Researcher: The target is 7,8-dihydroneopterin aldolase, a folate biosynthesis enzyme from Actinomycetes, with this sequence: MHDPLRQPPGDPVIGREEDPFGDRERSLLPGPSERGQRGAGPWRVPDRISLKGLRVRGRHGVLPAERELGQEFVVDVVLFLDTAPAAAGDDLTLTVHYGELAEDLARVVAGEPVDLIETLAQRLADVCLAREQVWSVEVSVHKPAAPIPLPFDDVVVTITRSRS

The starting design is an 84-residue minibinder: MTLPEQLEEHKKILFYLLKALIMTIALAEMAKRELAEGKGSPKRREELKIRIEFLDKAAKDFFPVVKGYMEFVDAFEAFVKANQ

Predicted complex (target, then binder):
């Protein structure tokens, strides 16, 4: 597993959700001024929503056959956000509607072709970050039919993008 | 097998066919690049010309088969969606 998938740069490896020593221990957690940004502390794993294995045919690539016939791409996204507000009120408006997100991501993959899957990944990240709740996203784009005349299983580009 | 399951199987077959066609084209392009470099022996260059001819013909013959199947899968998908 690449480090961004389980433990992204700056992600916490230790959860402190259960605080057996009470409020005094909670007051020792990094404060907002100390962290600067949500989910940056090394002491907690940030909340996330993952949409994995979204398969869509697209026409990305430089070869004429790729542009004419297309091929299947696979998209994984991991959205970093605070899920507690939505859960507290059981309120869909305070989280990401992953069905709508999947449709938006699929439209990008099936839409205007690009030469590089790095460009496609950036565009998919932009779609994810348009949701204001999302402060960071990890996007993986798989191109398993990449035109490489050697045995291989997959080509994957993975990027991480954060709200500035 | 349900219609959505049949559609998924057709999509898997289409993926394999697309991958095979793209690989054939990529192999031809690799051979063309080597030939254009002009570094090989006369025997090697003749071998490359024969390989290119074979791969280009294979891709030409295979393209309409893959395209026809793609069009079938697209039509079948529309049928499945209309019957949901």
């Amino acid at each position: 597993m690449h480090d961004p998938l389980r433990q992204p740069p700056g992600d916490p490896v230790i959860g402190r959700e259960e605080d057996p020593f009470g409020d005094r221990e909670r007051s020792l957690l990094p404060g907002p001024s100390e962290r600067g940004q949500r989910g940056a502390g090394p002491w907690r794993v940030p909340d996330r929503i993952s949409l994995k294995g979204l398969r869509v045919r697209g026409r990305h690539g430089v070869l004429p056959a790729e542009r004419e016939l297309g091929q299947e791409f696979v998209v994984d996204v991991v959205l970093f956000l605070d899920t507690a507000p939505a859960a507290a009120g059981d309120d869909l408006t305070l989280t990401v509607h992953y069905g709508e997100l999947a449709e938006d991501l699929a439209r990008v993959v099936a839409g205007e072709p690009v030469d590089l899957i790095e460009t496609l990944a950036q565009r998919l990240a932009d779609v994810c970050l348009a949701r204001e709740q999302v402060w960071s996203v990890e996007v993986s784009v798989h191109k398993p039919a990449a035109p490489i005349p050697l045995p291989f299983d997959d080509v994957v580009v993975t990027i991480t993008r954060s709200r500035s | 097998m349900t219609l959505p399951e049949q559609l998924e199987e057709h999509k898997k077959i289409l993926f394999y066919l697309l991958k095979a066609l793209i690989m054939t084209i990529a192999l031809a392009e690799m051979a063309k690049r080597e030939l254009a470099e002009g570094k090989g022996s006369p025997k090697r260059r003749e071998e490359l010309k024969i390989r290119i001819e074979f791969l280009d013909k294979a891709a030409k013959d295979f393209f309409p088969v893959v395209k026809g199947y793609m069009e079938f899968v697209d039509a079948f998908e529309a049928f499945v969606k209309a019957n949901q």

Where on the target does it sit?

Modeller: Its two helices face a site that includes the target's strand residues R55, R57 and Q71, a helical patch around E68 and L69, and a proline-rich loop from P144 to D153. All structures and outcomes here come from computed predictions of the interface, not from measurements.

Researcher: With the starting design as the reference, what does K19R in helix 1 do?

Modeller: The predicted effect is negative. The binder's K19 hydrogen-bonds to the backbone of target P144 and rests against A145. Arginine keeps the charge, but its broader tip may fit that backbone poorly. This is only an inference, since the candidate has no reliable pose.

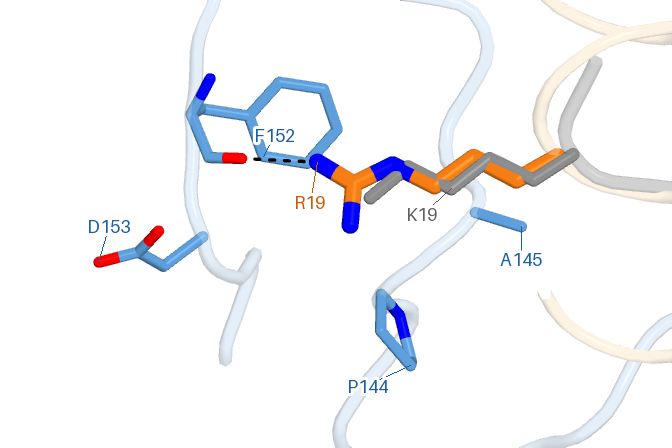
K19R is shown with the old side chain in gray, the new one in orange, and target P144, A145, F152 and D153 in blue. Each close-up shows one of several predicted models, with close polar atoms joined by dashes; the text counts only contacts that most of the models share.

Researcher: What about I22Q/L27F/D74W, spread over both helices?

Modeller: Predicted affinity decreases. In the reference, binder I22 lies against target Q71 and P147, binder L27 meets P149, and binder D74 forms a salt bridge with target R57. The replacements make one nonpolar contact polar, enlarge another and remove a charge. The candidate's placement is uncertain, and no single replacement can be blamed.

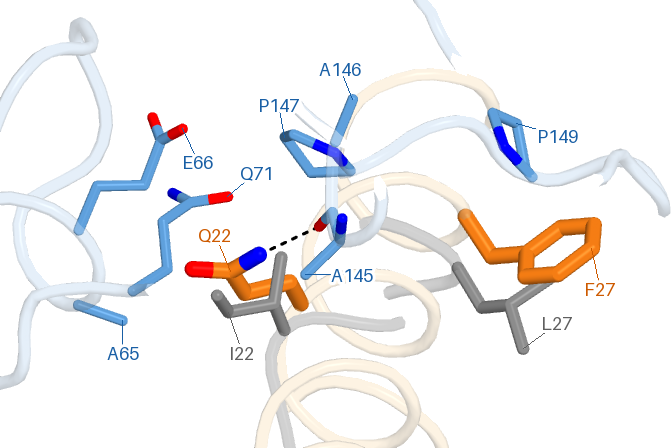
I22Q and L27F are shown with target residues including Q71, P147 and P149.

Researcher: How does L14M/F15V/V66A fare?

Modeller: It is predicted to diminish binding. The binder's F15, in helix 1, sits against target P144, while its L14 and V66 only graze target R57 and L69, respectively. Aromatic rings pair well with proline, so losing that ring may matter, but the replacements come together and yield no dependable pose.

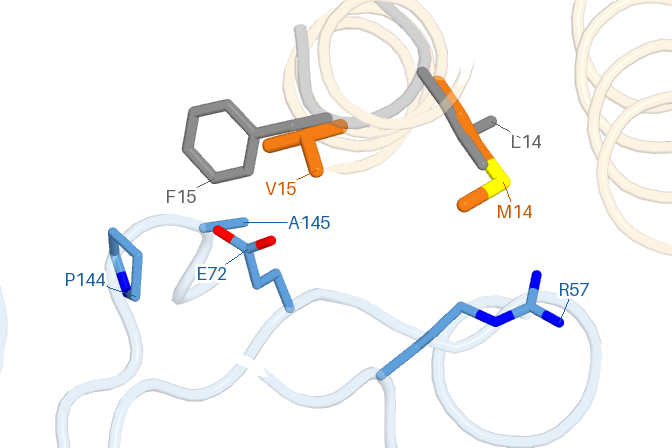
F15V and L14M appear beside target R57, E72, P144 and A145.

Researcher: And M23Q, in helix 1?

Modeller: Predicted affinity increases, and this candidate becomes the reference. Methionine makes nonpolar contact with target I148 and P149, whereas glutamine hydrogen-bonds to the backbone of I148. Even a hydrophobic loop has polar backbone groups, and an amide appears able to use one here.

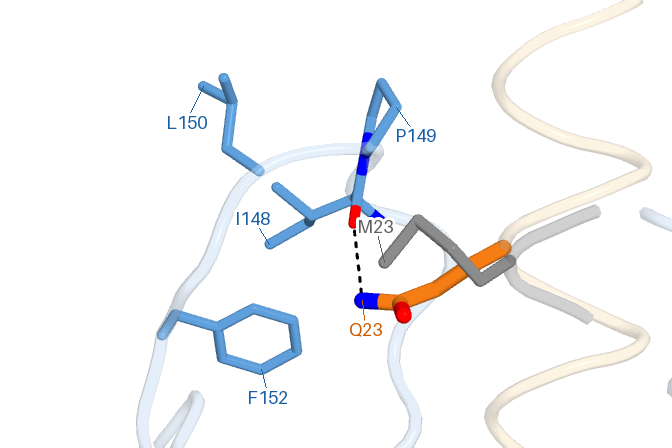
M23Q is shown with target I148, P149, L150 and F152.

Researcher: What happens with E8Q/Q23V/F63Y?

Modeller: The predicted effect is strongly negative. Binder E8 loses the charge behind its salt bridge with target R55, and a valine side chain cannot hydrogen-bond to I148. Binder F63, which lies in helix 2 against target A65, E68 and L69, gains a hydroxyl. The new contacts cannot be assigned reliably, and each replacement's share of the loss is unknown.

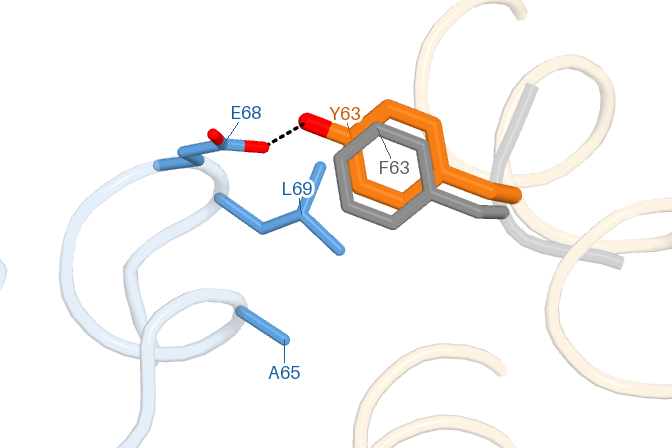
F63Y is drawn with target A65, E68 and L69.

Researcher: What does M70L do in helix 2?

Modeller: Predicted affinity is essentially unchanged, so the reference keeps methionine. Both side chains lie against target R57 and L69, which suggests that either medium-sized hydrophobic residue serves in this setting.

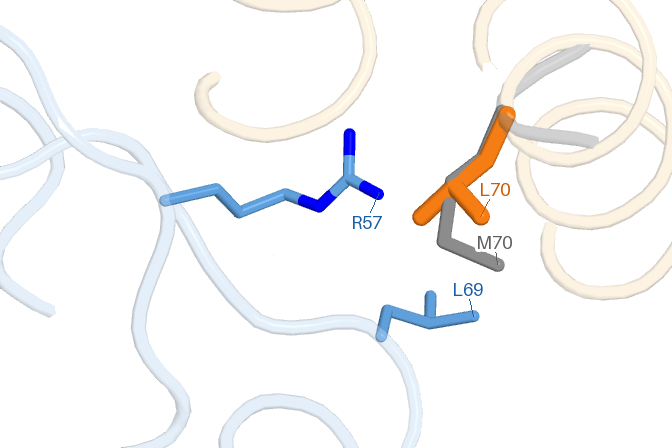
M70L appears next to target R57 and L69.

Researcher: And F63H, on the same helix?

Modeller: This replacement is predicted to diminish binding. Histidine keeps contact with target L69 and hydrogen-bonds to target E68, but gives up phenylalanine's packing against the target's A65 and E68. The new bond apparently does not make up for a smaller, more polar ring.

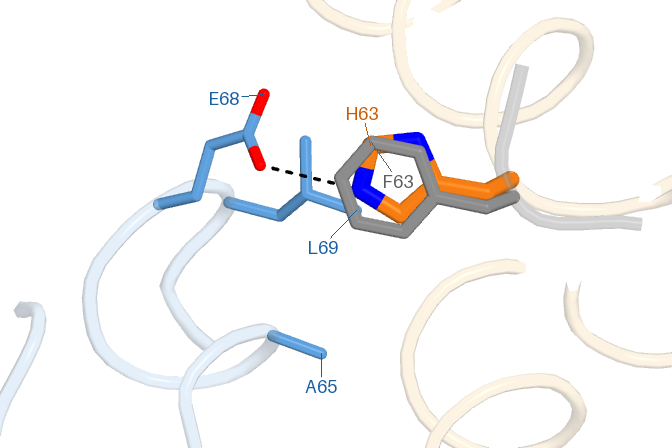
F63H is shown alongside target A65, E68 and L69.

Researcher: How does M30I in helix 1 compare?

Modeller: Predicted affinity decreases. The binder's M30 touches target P149, while the isoleucine candidate cannot be placed with confidence. A shorter side chain that branches near the backbone may reach that proline less easily, despite being hydrophobic too.

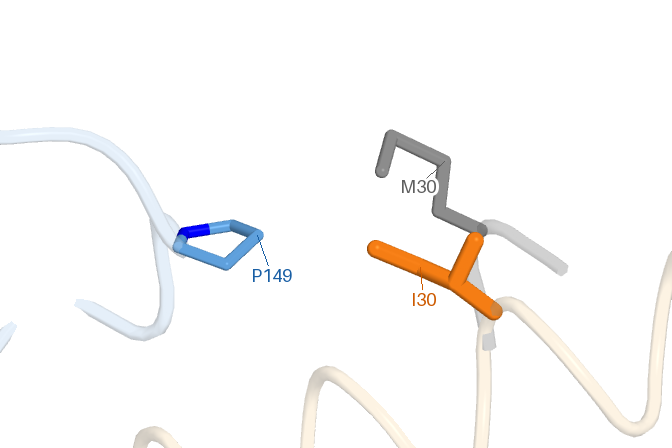
M30I is drawn beside target P149.

Researcher: What about L18T, also in helix 1?

Modeller: It is predicted to boost binding greatly, and joins M23Q in the reference. Leucine leans on target L69, whereas threonine hydrogen-bonds to target R57 and sits against target Q71. That arginine also changes its other partners: binder L14 now packs against it, while binder M70 loses its contact and binder D74 its salt bridge. A small hydroxyl-bearing side chain seems to allow a better arrangement around the arginine, even at the cost of a charge pair.

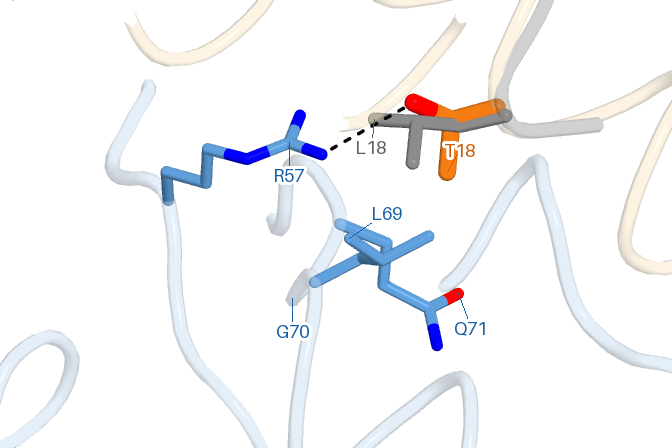
L18T is shown with target R57, L69, G70 and Q71.

Researcher: What is the result of G40S, in the binder's loop?

Modeller: The predicted effect is neutral, and glycine stays. Neither residue makes lasting contact with the target, so the added hydroxyl has no evident role at the interface.

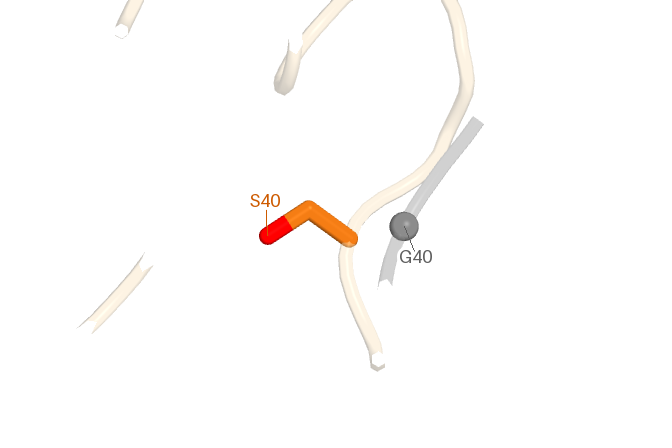
G40S is shown with no target residue near enough to draw.

Researcher: And K19F/L21I/M70E?

Modeller: Predicted affinity decreases sharply. Phenylalanine touches target A145 and F152 but lacks lysine's hydrogen bond to the P144 backbone. Binder position 21 only brushes target L69 either way. The new glutamate trades methionine's contact with target L69 for salt bridges to target R57 and R59. The binder's Q23 and K67 gain hydrogen bonds to the target backbone, though K67 also comes near the like charge of target R59. The lost lysine bond and that repulsion may outweigh the gains, but their effects cannot be separated here.

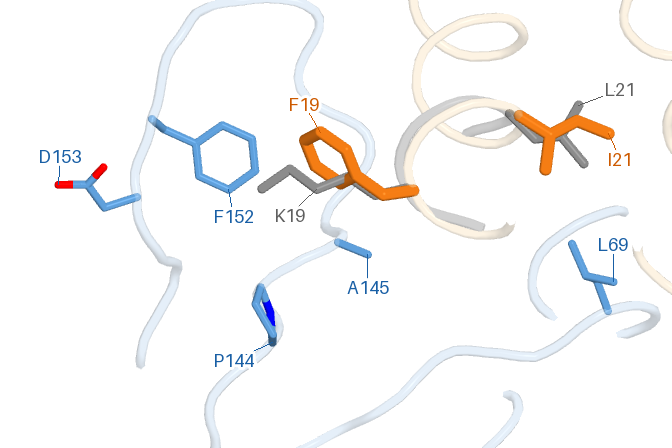
K19F and L21I appear with target L69, P144, A145, F152 and D153.

Researcher: What does A36K do, farther along helix 1?

Modeller: Predicted binding stays about the same, and the replacement is not carried forward. Neither alanine nor lysine engages the target steadily, so the extra charge presumably finds no partner there.

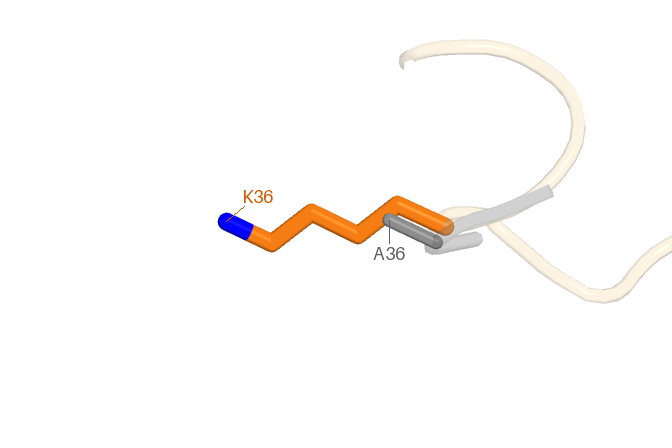
A36K is shown without target residues, as none is close enough.

Researcher: How does K19M fare alone?

Modeller: The predicted effect is strongly negative. Methionine preserves the contact with target A145 but loses the hydrogen bond to the P144 backbone. Because it resembles lysine's long, flexible stem without the charged amino group, this points to that group as the important part. The arginine result suggests that positive charge alone is insufficient.

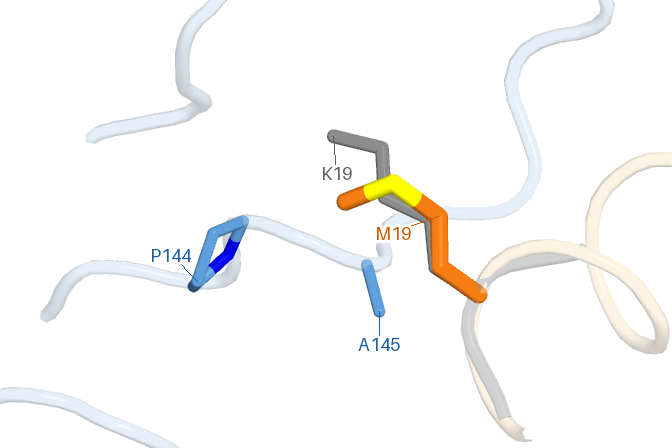
K19M is shown with target P144 and A145, with the old binder overlaid on the new pose.

Researcher: What about E8I/F15L/M30L, all in helix 1?

Modeller: Together they are predicted to diminish binding. Isoleucine gives up the salt bridge to target R55. Binder L15 only skims target E72, P144 and A145, where phenylalanine sits against P144, while binder L30 still reaches P149. Elsewhere, the binder's K19 and M70 gain packing on target P144 and R57, respectively, but its T18 loses the hydrogen bond to that arginine. Any of these losses could contribute.

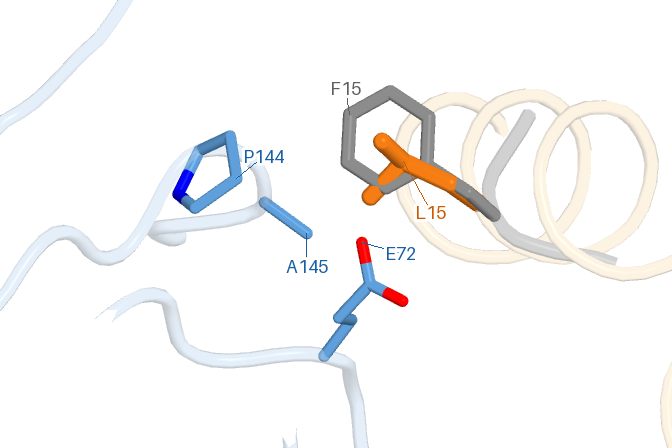
F15L is drawn with target E72, P144 and A145.

Researcher: And L14K/Q23T/F63N?

Modeller: Predicted affinity decreases steeply. In the reference, binder L14 rests on target R57, binder Q23 only lightly touches the I148 to L150 stretch in this model, and binder F63 covers target A65, E68 and L69. Lysine could repel the arginine, threonine shortens the reach to the loop, and asparagine removes the ring. With no trustworthy pose for the candidate, these remain possibilities.

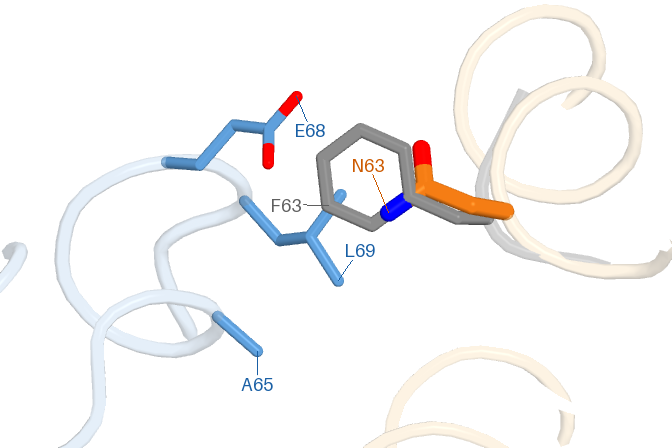
F63N appears beside target A65, E68 and L69.

Researcher: What does F63Y do by itself?

Modeller: The predicted effect is about neutral, so phenylalanine stays. Tyrosine retains packing on target A65 and L69 and hydrogen-bonds to target E68. Histidine makes such a bond too, yet fares worse, so the full six-membered ring seems to be what counts. This also hints that E8Q/Q23V/F63Y suffers from its other replacements, although its reference differs.

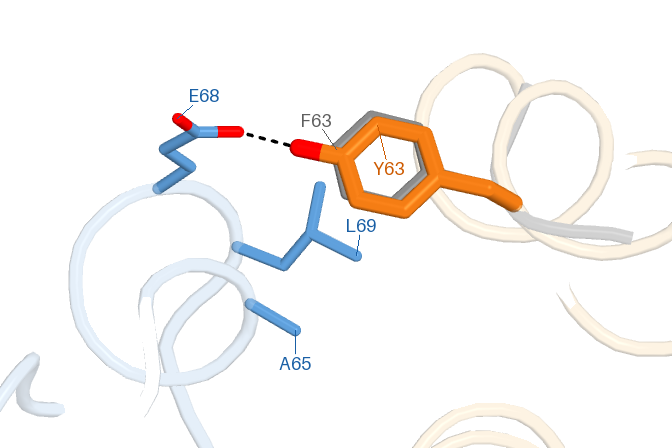
F63Y is shown next to target A65, E68 and L69.

Researcher: How does M1S/L27K/M70L compare?

Modeller: The predicted effect is positive, and all three replacements enter the reference. The binder's first residue has no stable target contact before or after. Its K27 lies against P149 as leucine does, plausibly through lysine's hydrocarbon stem. Its L70 touches target R57 as well as L69, where methionine in the T18 background meets only L69. That added contact may help, but M70L alone is neutral in the earlier background, so the credit belongs to the set.

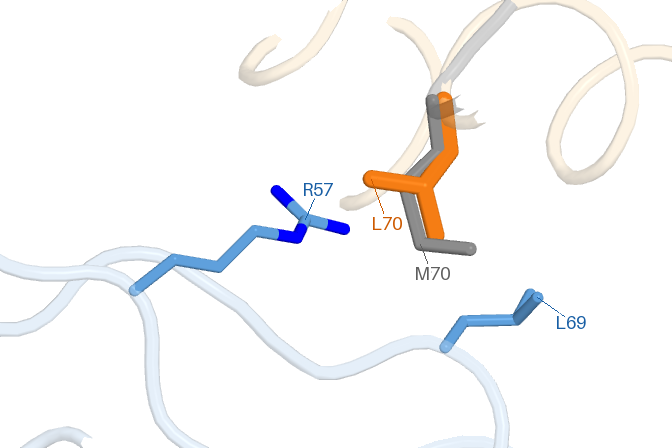
M70L is drawn with target R57 and L69.

Researcher: And I22V, in helix 1?

Modeller: It is predicted to diminish binding greatly. Valine keeps the contact with target P147 but no longer reaches target Q71, and a new salt bridge from binder K67 to target E68 does not compensate. Isoleucine's one extra carbon appears to let it span the target's strand and loop.

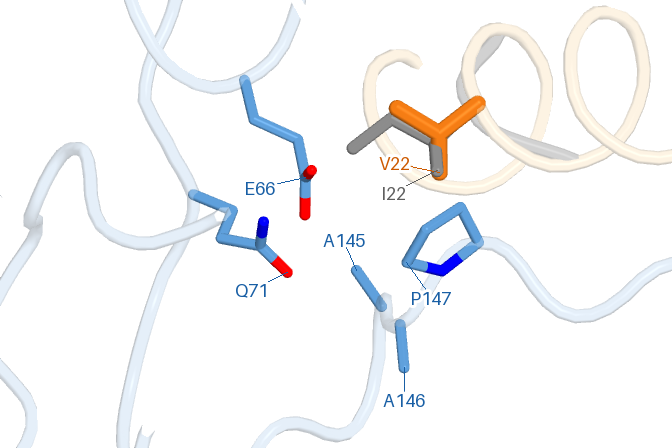
I22V is shown with target E66, Q71, A145, A146 and P147.

Researcher: Which candidate ranks highest overall?

Modeller: The one carrying M1S/L18T/M23Q/L27K/M70L. Its predicted binding is far better than that of the starting design, and its interface is modelled with confidence. Its sequence is: STLPEQLEEHKKILFYLTKALIQTIAKAEMAKRELAEGKGSPKRREELKIRIEFLDKAAKDFFPVVKGYLEFVDAFEAFVKANQ

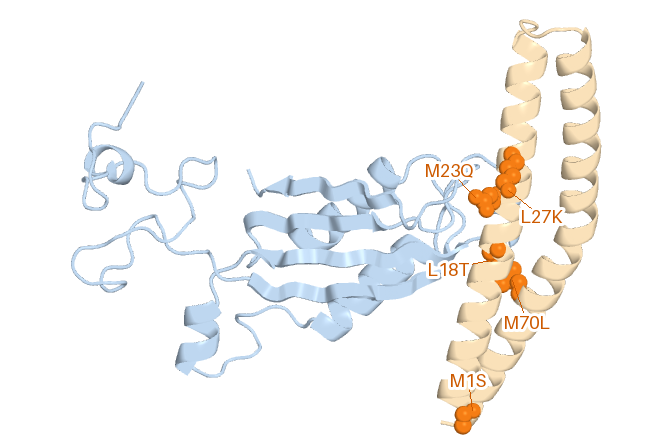
The whole final complex is shown with the target in pale blue, the binder in pale orange, and side chains that differ from the start as orange spheres.

Researcher: What does this target want from a binder?

Modeller: Along the target's proline-rich loop, the predictions favor backbone hydrogen bonds set among nonpolar contacts. The binder's K19 bonds to P144 and its Q23 to I148, while its I22 spans target Q71 and P147 and its M30 reaches P149. Around target R57, they favor a small, hydrogen-bonding threonine at binder position 18, with hydrophobic side chains at 14 and 70. Over target A65 and L69, they favor phenylalanine or tyrosine at binder position 63. The binder's F15 on P144 and its E8 paired with target R55 also look worth keeping, though that evidence comes only from combined replacements.

The predictions argue against swapping the binder's K19 for arginine or methionine, shortening its I22, putting isoleucine at 30, or using a smaller polar ring at 63. At these positions, even a conservative-looking replacement can lower predicted affinity, so they favor matching each side chain's reach and hydrogen-bonding ability to its particular partner on the target.